Refining a minibinder against a phage tail protein

The starting design is an 85-residue minibinder, modelled against a phage tail protein from the Terrabacteria group, or possibly one domain of that protein.

Target sequence: MQHAVITELETSLAFDAEIDNPPSVKENFTTVFIDGNEVKRPDAVQHNGLINIVPQNPSSKIKSFIQNWASSRKKIRIMLDNGSTMYLLEGCYIRKMATENFSITIYYNSFKEA

Starting design: MKKTILKVNKKEMEIIYDGKTYTAPFVEERGLDLLKIIFDNEGKEAGEMLLRKLSFLYEVYEKDEEMSKILSKLIDKFKKYIEKN

In silico complex, binder last:
Amino acid sequence: MQHAVITELETSLAFDAEIDNPPSVKENFTTVFIDGNEVKRPDAVQHNGLINIVPQNPSSKIKSFIQNWASSRKKIRIMLDNGSTMYLLEGCYIRKMATENFSITIYYNSFKEA
Amino acid sequence: MKKTILKVNKKEMEIIYDGKTYTAPFVEERGLDLLKIIFDNEGKEAGEMLLRKLSFLYEVYEKDEEMSKILSKLIDKFKKYIEKN
């Protein structure tokens, strides 16, 4: 887990969190057999993904934001700054939420980074 | 390189550098003063990282006239400051 600041862009609402992995481009491979040998062939590059986010000491405002977002399944834009890189995540929605600590797994459709 | 987090909203700019938090009103003069302090104390790499993050924020906030106006001025003046120092 690494520290990041999460910002919801429409409202500028921000909170500290721990994240498992920053967004990344993923190379996919398809396994094929050529002359009886297993060969991995490159497939389409993946720009979407999942991130686990654990809010750190969330205020009631942050908890309400997460609950409303989870129930609405609204797609939003999120900024994520881990101190080294700033990311803009597009088309984000919550896949699941843990009610005891407001940890969320989010899907993002694409990202940009600086 | 030390961790640098940049947060902005219409009221304030916050920089978290190496675990220290610096806050200024999000206006041209005060934001620029804060950027200069970080550059002067921590050097070119820190300044260039802040400039990259500001430029990215400018793209992100391009449709927000208030935010983009301040960001544009900060970027222009901070870039010139880095070039001269």

The binder meets the target mainly through its first strand and its second helix. In the strand and the loop leading into it, the backbones of binder T4 and L6 form hydrogen bonds with target G83 and D81, while binder I5 rests against target V5, D81 and G83. From the helix, binder K53 forms a salt bridge with target D81. Binder F56, L57 and V60 cover a largely hydrophobic surface that includes target L9, M79, M86 and L88.

All structures and binding effects described here come from computational prediction, not from laboratory measurement. Each variant is built from the best design so far, called the reference, and is compared with it. Mutations always refer to binder residues.

The first variant combines T4Q and E65P, and it ranks level with the starting design. Binder position 4 bonds to target G83 from backbone to backbone, which glutamine does just as threonine did. Position 65, in the third helix, has no lasting contact with the target as either glutamate or proline. The starting design remains the reference.

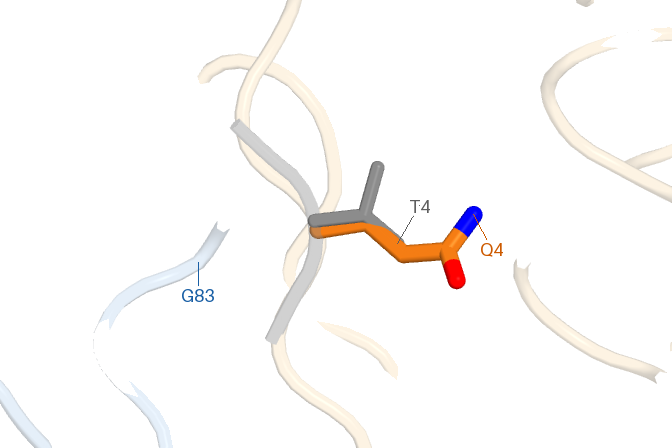
T4Q beside target G83, with the old side chain in gray, the new one in orange and the target residue in blue. Here and below, any dashes link polar atoms that lie close in one sampled model; only those that persist from model to model count as bonds in the text.

I70L gives a poorer predicted binder. This position also lies in the third helix, and neither residue makes steady contact with the target, so the contacts do not explain the loss. Leucine branches farther from the backbone than isoleucine and might fit the binder's own interior differently. The mutation is dropped.

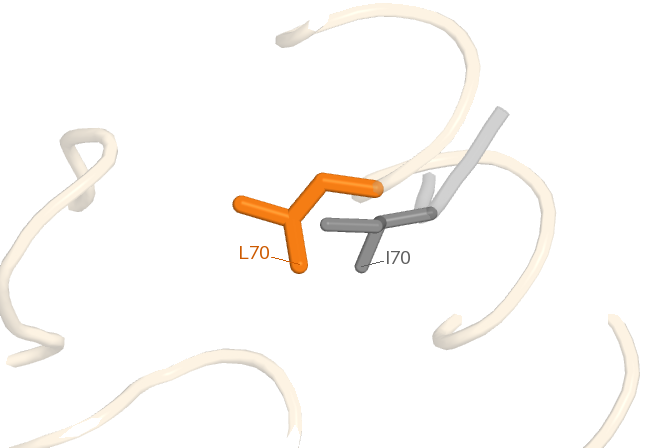
I70L, with no target residue near enough to be drawn.

With R52K and F56I together in the second helix, the design ranks far lower. In the reference, binder R52 only grazes target A114, whereas F56 spreads across target M86, Y87, L88 and the stretch from K112 to A114. The variant cannot be placed on the target with confidence, so there are no new contacts to compare. Exchanging a broad ring for a short, branched side chain looks like the greater disturbance, but the two mutations cannot be separated, and neither is kept.

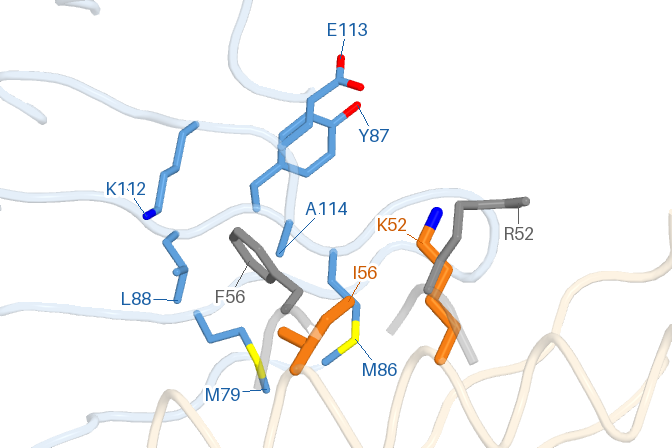
F56I and R52K, with target M79, M86, Y87, L88 and K112 to A114.

F56L on its own yields a better predicted binder. The leucine stays against target M86, L88 and A114 and gives up the ring's contacts with Y87, K112 and E113. Nearby, binder R52 now settles onto target A114. A plausible reading is that leucine fits the hydrophobic center of this patch more comfortably and lets the helix sit better, so a wider footprint need not be a better one. This variant becomes the reference.

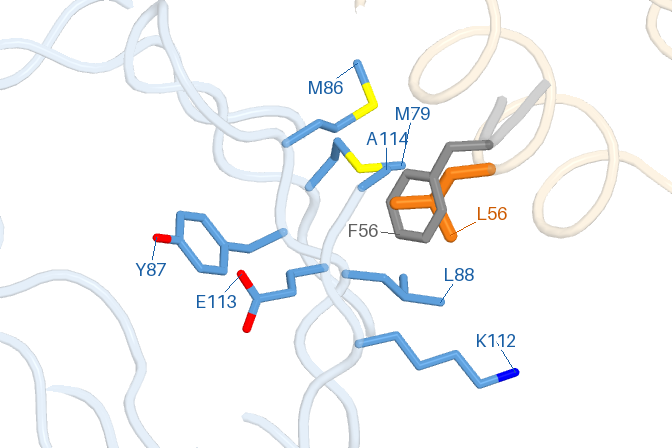
F56L, with target M79, M86, Y87, L88 and K112 to A114.

The next variant carries K53Y and E59K, and it ranks far lower. In the reference, binder K53 forms a salt bridge with target D81 and lies against T85 and M86, while binder E59 pairs with target K112. Tyrosine removes the positive charge from the first pair, and lysine would bring like charges together in the second. Either could explain why the model finds no reliable binding position. Both mutations are discarded.

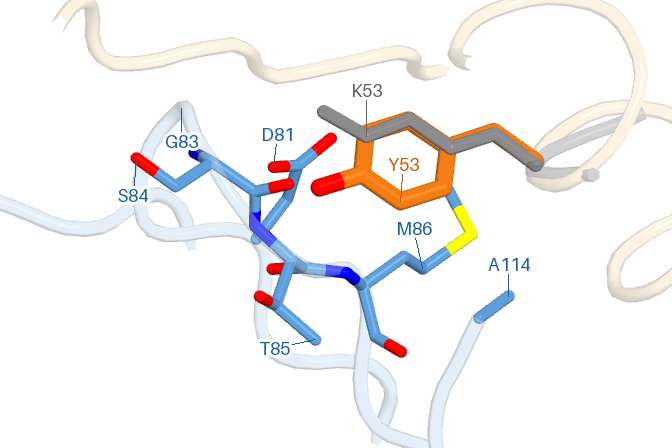
K53Y, with the variant overlaid on the earlier design's pose, near target D81, G83 to M86 and A114.

L56Y makes a much poorer predicted binder. The leucine's contacts with target M86, L88 and A114 give way to an uncertain placement of the whole binder. Phenylalanine was accommodated here, so an aromatic ring alone is not the obstacle. Tyrosine's extra hydroxyl may crowd the site or be buried without a hydrogen-bonding partner. L56 stays.

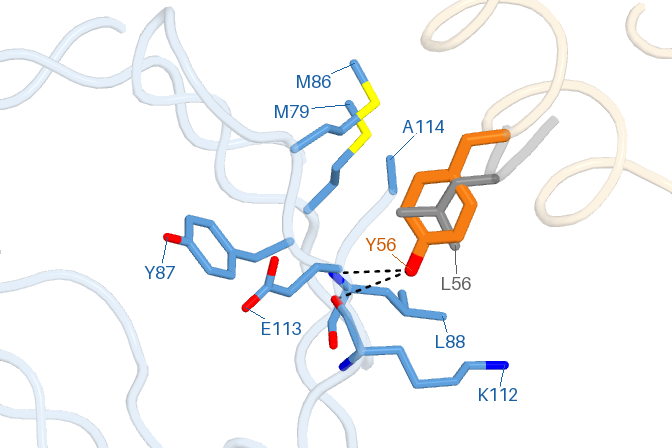
L56Y, with target M79, M86, Y87, L88 and K112 to A114.

Pairing T4I with K53Q sends the design far down the ranking. No trustworthy complex emerges to show what becomes of the backbone bond from position 4 to target G83. Glutamine at 53 is fairly long and polar, but it is neutral and cannot recreate the salt bridge with target D81. That makes K53Q the chemical suspect, although this pair alone cannot prove it. The reference is unchanged.

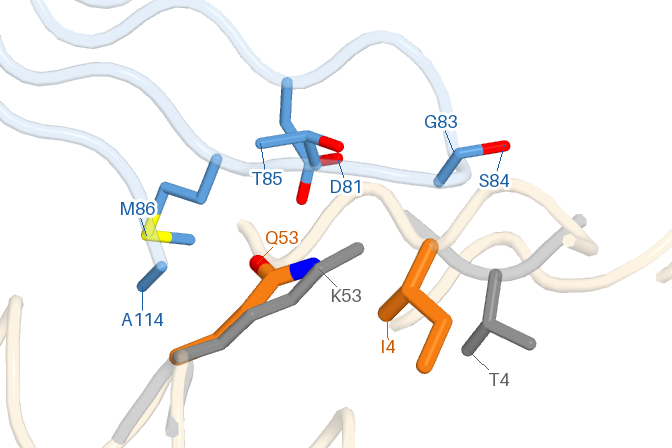
K53Q and T4I, with the variant overlaid on the earlier design's pose, near target D81, G83 to M86 and A114.

L6K, in the first strand, also ranks far lower. Binder L6 bonds to target D81 through its backbone, which lysine could in principle do too, yet the variant has no dependable docked position. The side chain therefore seems to matter as well. Leucine may help hold the strand in place in a hydrophobic setting where a charge is costly. The mutation is not kept.

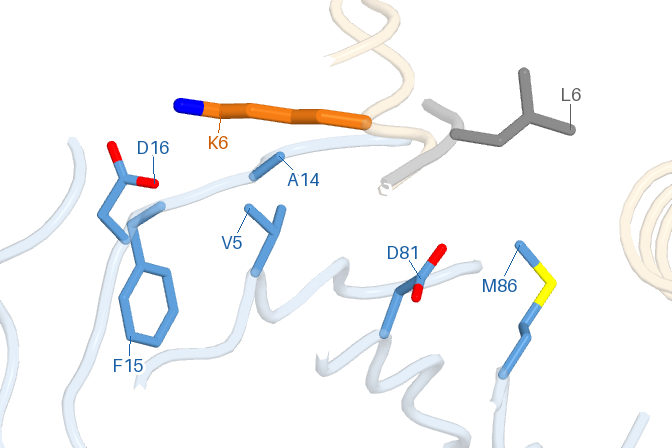
L6K, with the variant overlaid on the earlier design's pose, near target V5, A14 to D16, D81 and M86.

A variant with L6I and K53S is a far poorer predicted binder. Both positions engage target D81 in the reference, and again the model cannot settle on a complex. Serine is too short and lacks the charge to stand in for lysine, while isoleucine keeps position 6 hydrophobic but alters its shape. The loss cannot be assigned to either, though it fits the other variants that replace K53. Both are set aside.

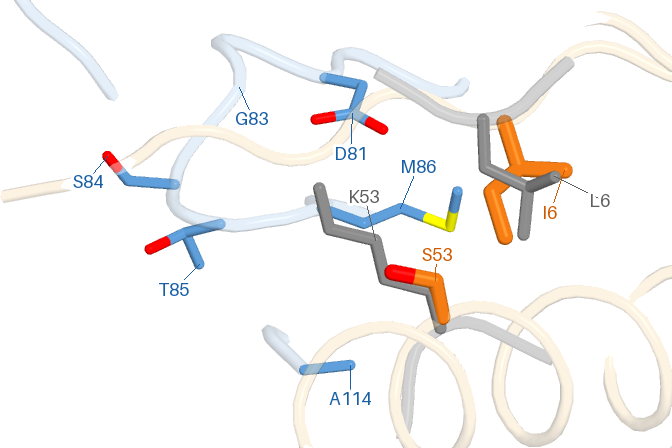
K53S and L6I, with the variant overlaid on the earlier design's pose, near target D81, G83 to M86 and A114.

T4I, this time alone, ranks higher. The backbone hydrogen bond to target G83 is the same before and after, so no new contact accounts for the gain. Isoleucine keeps threonine's branching next to the backbone but is nonpolar, which might steady the loop as it enters the strand. The result also points to K53Q as the source of the loss when the two were combined. T4I joins F56L in the new reference.

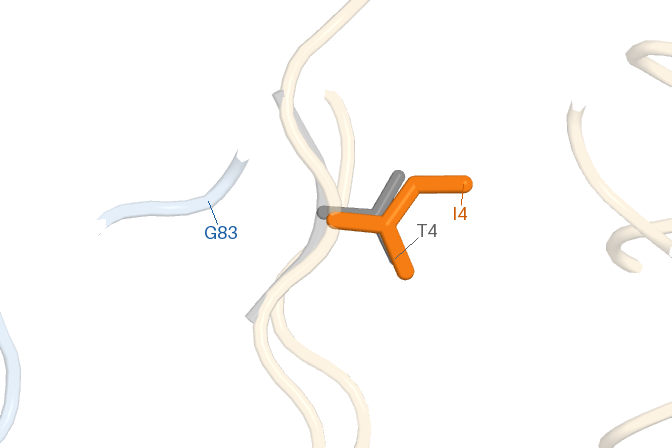
T4I beside target G83.

Changing two helix neighbors, L56I and L57M, produces a much poorer predicted binder. Isoleucine at 56 keeps target M86 and A114 and touches K112, but it loses M79 and L88. Methionine at 57 keeps M86 and reaches M79, and binder K53 gains contact with target D81. These additions do not compensate. Isoleucine at 56 has now appeared in two large losses, suggesting that its shape suits this helix and patch poorly, though it has a companion mutation both times. The leucines are retained.

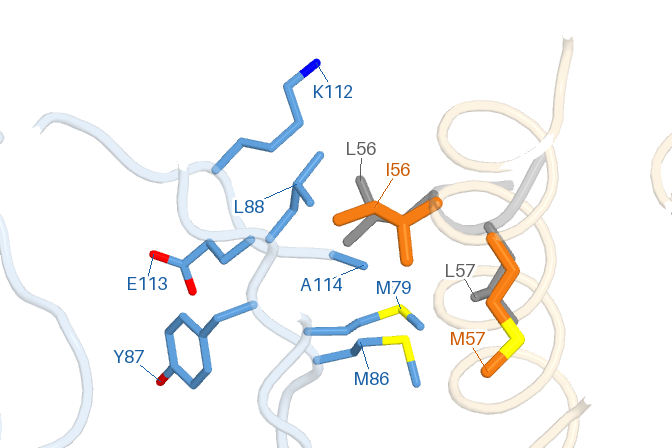
L56I and L57M, with target M79, M86, Y87, L88 and K112 to A114.

S55N leaves the ranking essentially where it was. Although position 55 is next to L56 in the second helix, neither serine nor asparagine holds a contact with the target. Swapping small polar residues here appears to matter little, and the reference stays as it is.

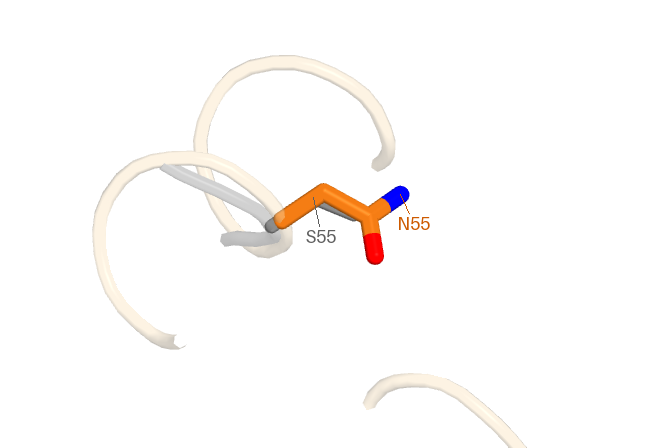
S55N, with no target residue close enough to show.

With K10D, predicted binding is about the same. The mutation reverses a charge in the loop after the first strand, but neither residue engages the target consistently in these models, so there is no salt bridge to gain or lose. It is not carried forward.

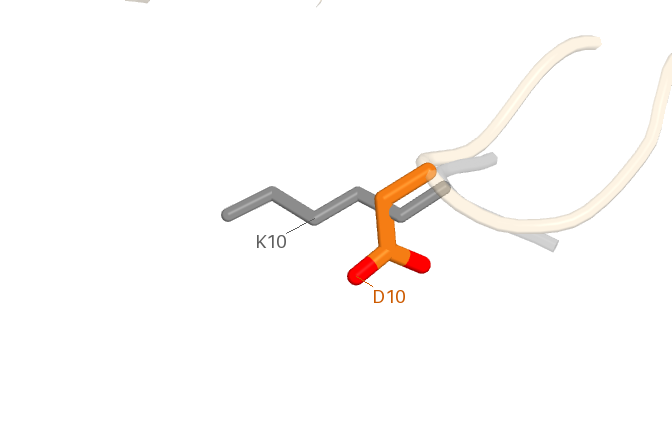
K10D, with no target residue within drawing range.

Combining K10D with T23S gives a variant that ranks alongside the reference. T23S removes a methyl group in another loop, and both positions stay free of steady target contacts before and after. Neither mutation is adopted.

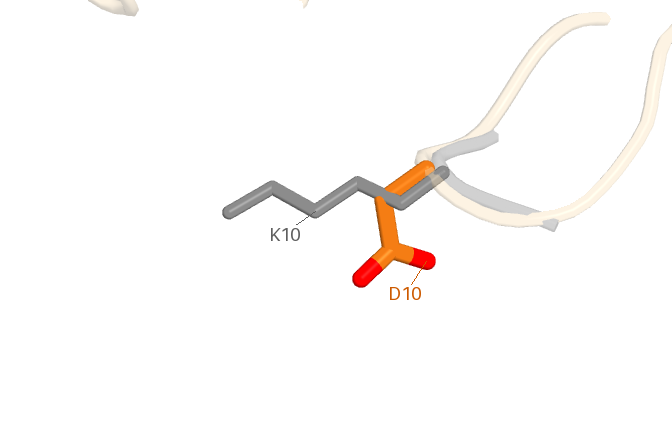
K10D from the paired variant, with no target residue near enough to appear.

I4V together with S55N makes a better predicted binder. Valine preserves the backbone bond to target G83, and asparagine at 55 still has no regular partner on the target. Since S55N alone made no clear difference on this same reference, I4V is the likelier contributor, though the two may act together. Valine is a smaller nonpolar residue with the same kind of branching, but the contacts do not show why that would help. Both mutations enter the reference.

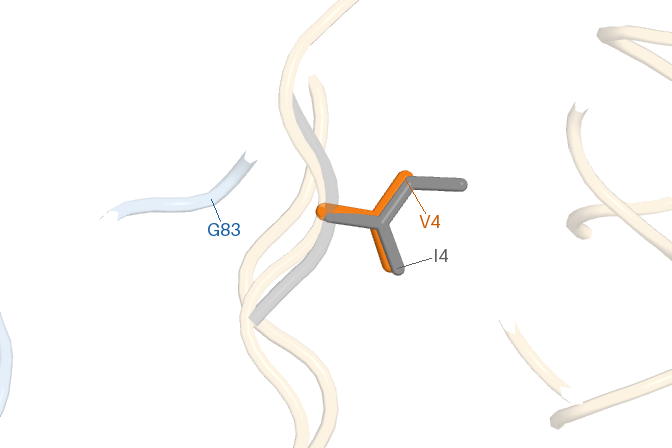
I4V beside target G83.

The variant with T23S and P25K ranks higher. Neither the loop position 23 nor position 25 in the first helix contacts the target steadily, yet the interface shifts. Binder L6 now touches target M86, binder K7 reaches target A14, and the backbone of binder V8 forms a hydrogen bond with target T7. Meanwhile, binder M49 leaves target S84, and binder E59 no longer lies closely against target K112, although their salt bridge remains. Replacing a rigid proline may let the fold adjust and seat the first strand more fully. T23S showed no benefit alongside K10D, which hints at P25K, but that mutation is not tested alone. Both are kept.

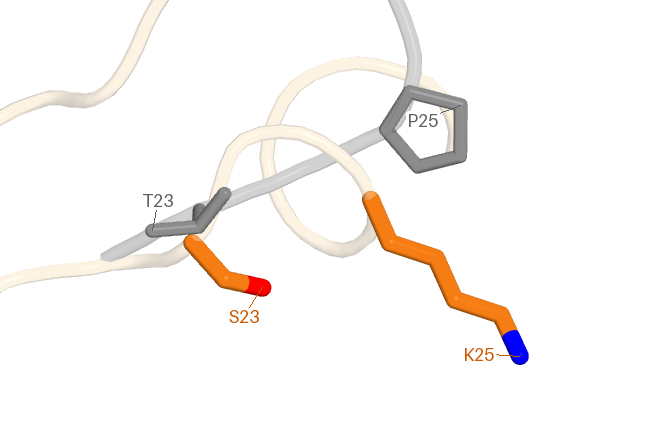
T23S and P25K, with no target residue close enough to be drawn.

This last variant is the best design overall. It carries T4V, T23S, P25K, S55N and F56L, ranks far higher than the starting design and has a confidently predicted interface.

Final design: MKKVILKVNKKEMEIIYDGKTYSAKFVEERGLDLLKIIFDNEGKEAGEMLLRKLNLLYEVYEKDEEMSKILSKLIDKFKKYIEKN

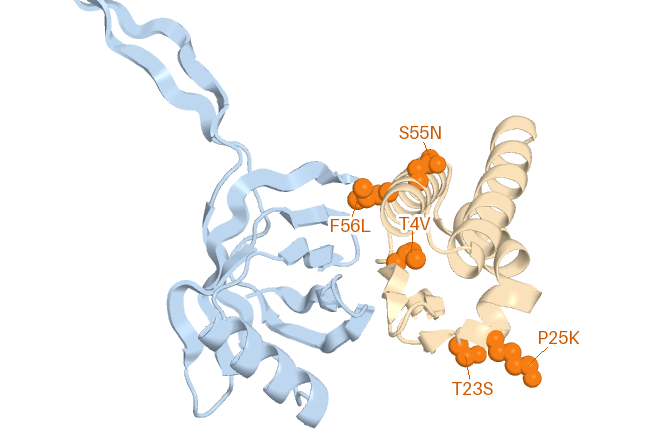
The whole final complex, with the target in pale blue, the binder in pale orange and the side chains that differ from the start as orange spheres.

For this target, the predictions favor a strand held by backbone hydrogen bonds beside a helix with closely fitted side chains. Binder positions 4, 6 and 8 bond to target G83, D81 and T7, and positions 9 to 11 continue along target S12 to A14. Position 4 does best with a branched nonpolar residue, valine in the best design, and position 6 with leucine. On the helix, the predictions favor lysine at 53 facing target D81 and leucine at 56 against target M79, M86, L88 and A114. Binder L57 and V60 extend the hydrophobic cover, E59 pairs with target K112, and Y61 bonds to target S12, though none of these is tested by itself.

The predictions argue against lysine at 6, tyrosine at 56 and leucine at 70. They also disfavor isoleucine at 56 and neutral replacements for K53, with the caution that these appear only in paired mutations. Positions 10 and 55 tolerate the polar substitutions tried, but residues away from the target still deserve attention, since changing them can alter how the modelled interface sits.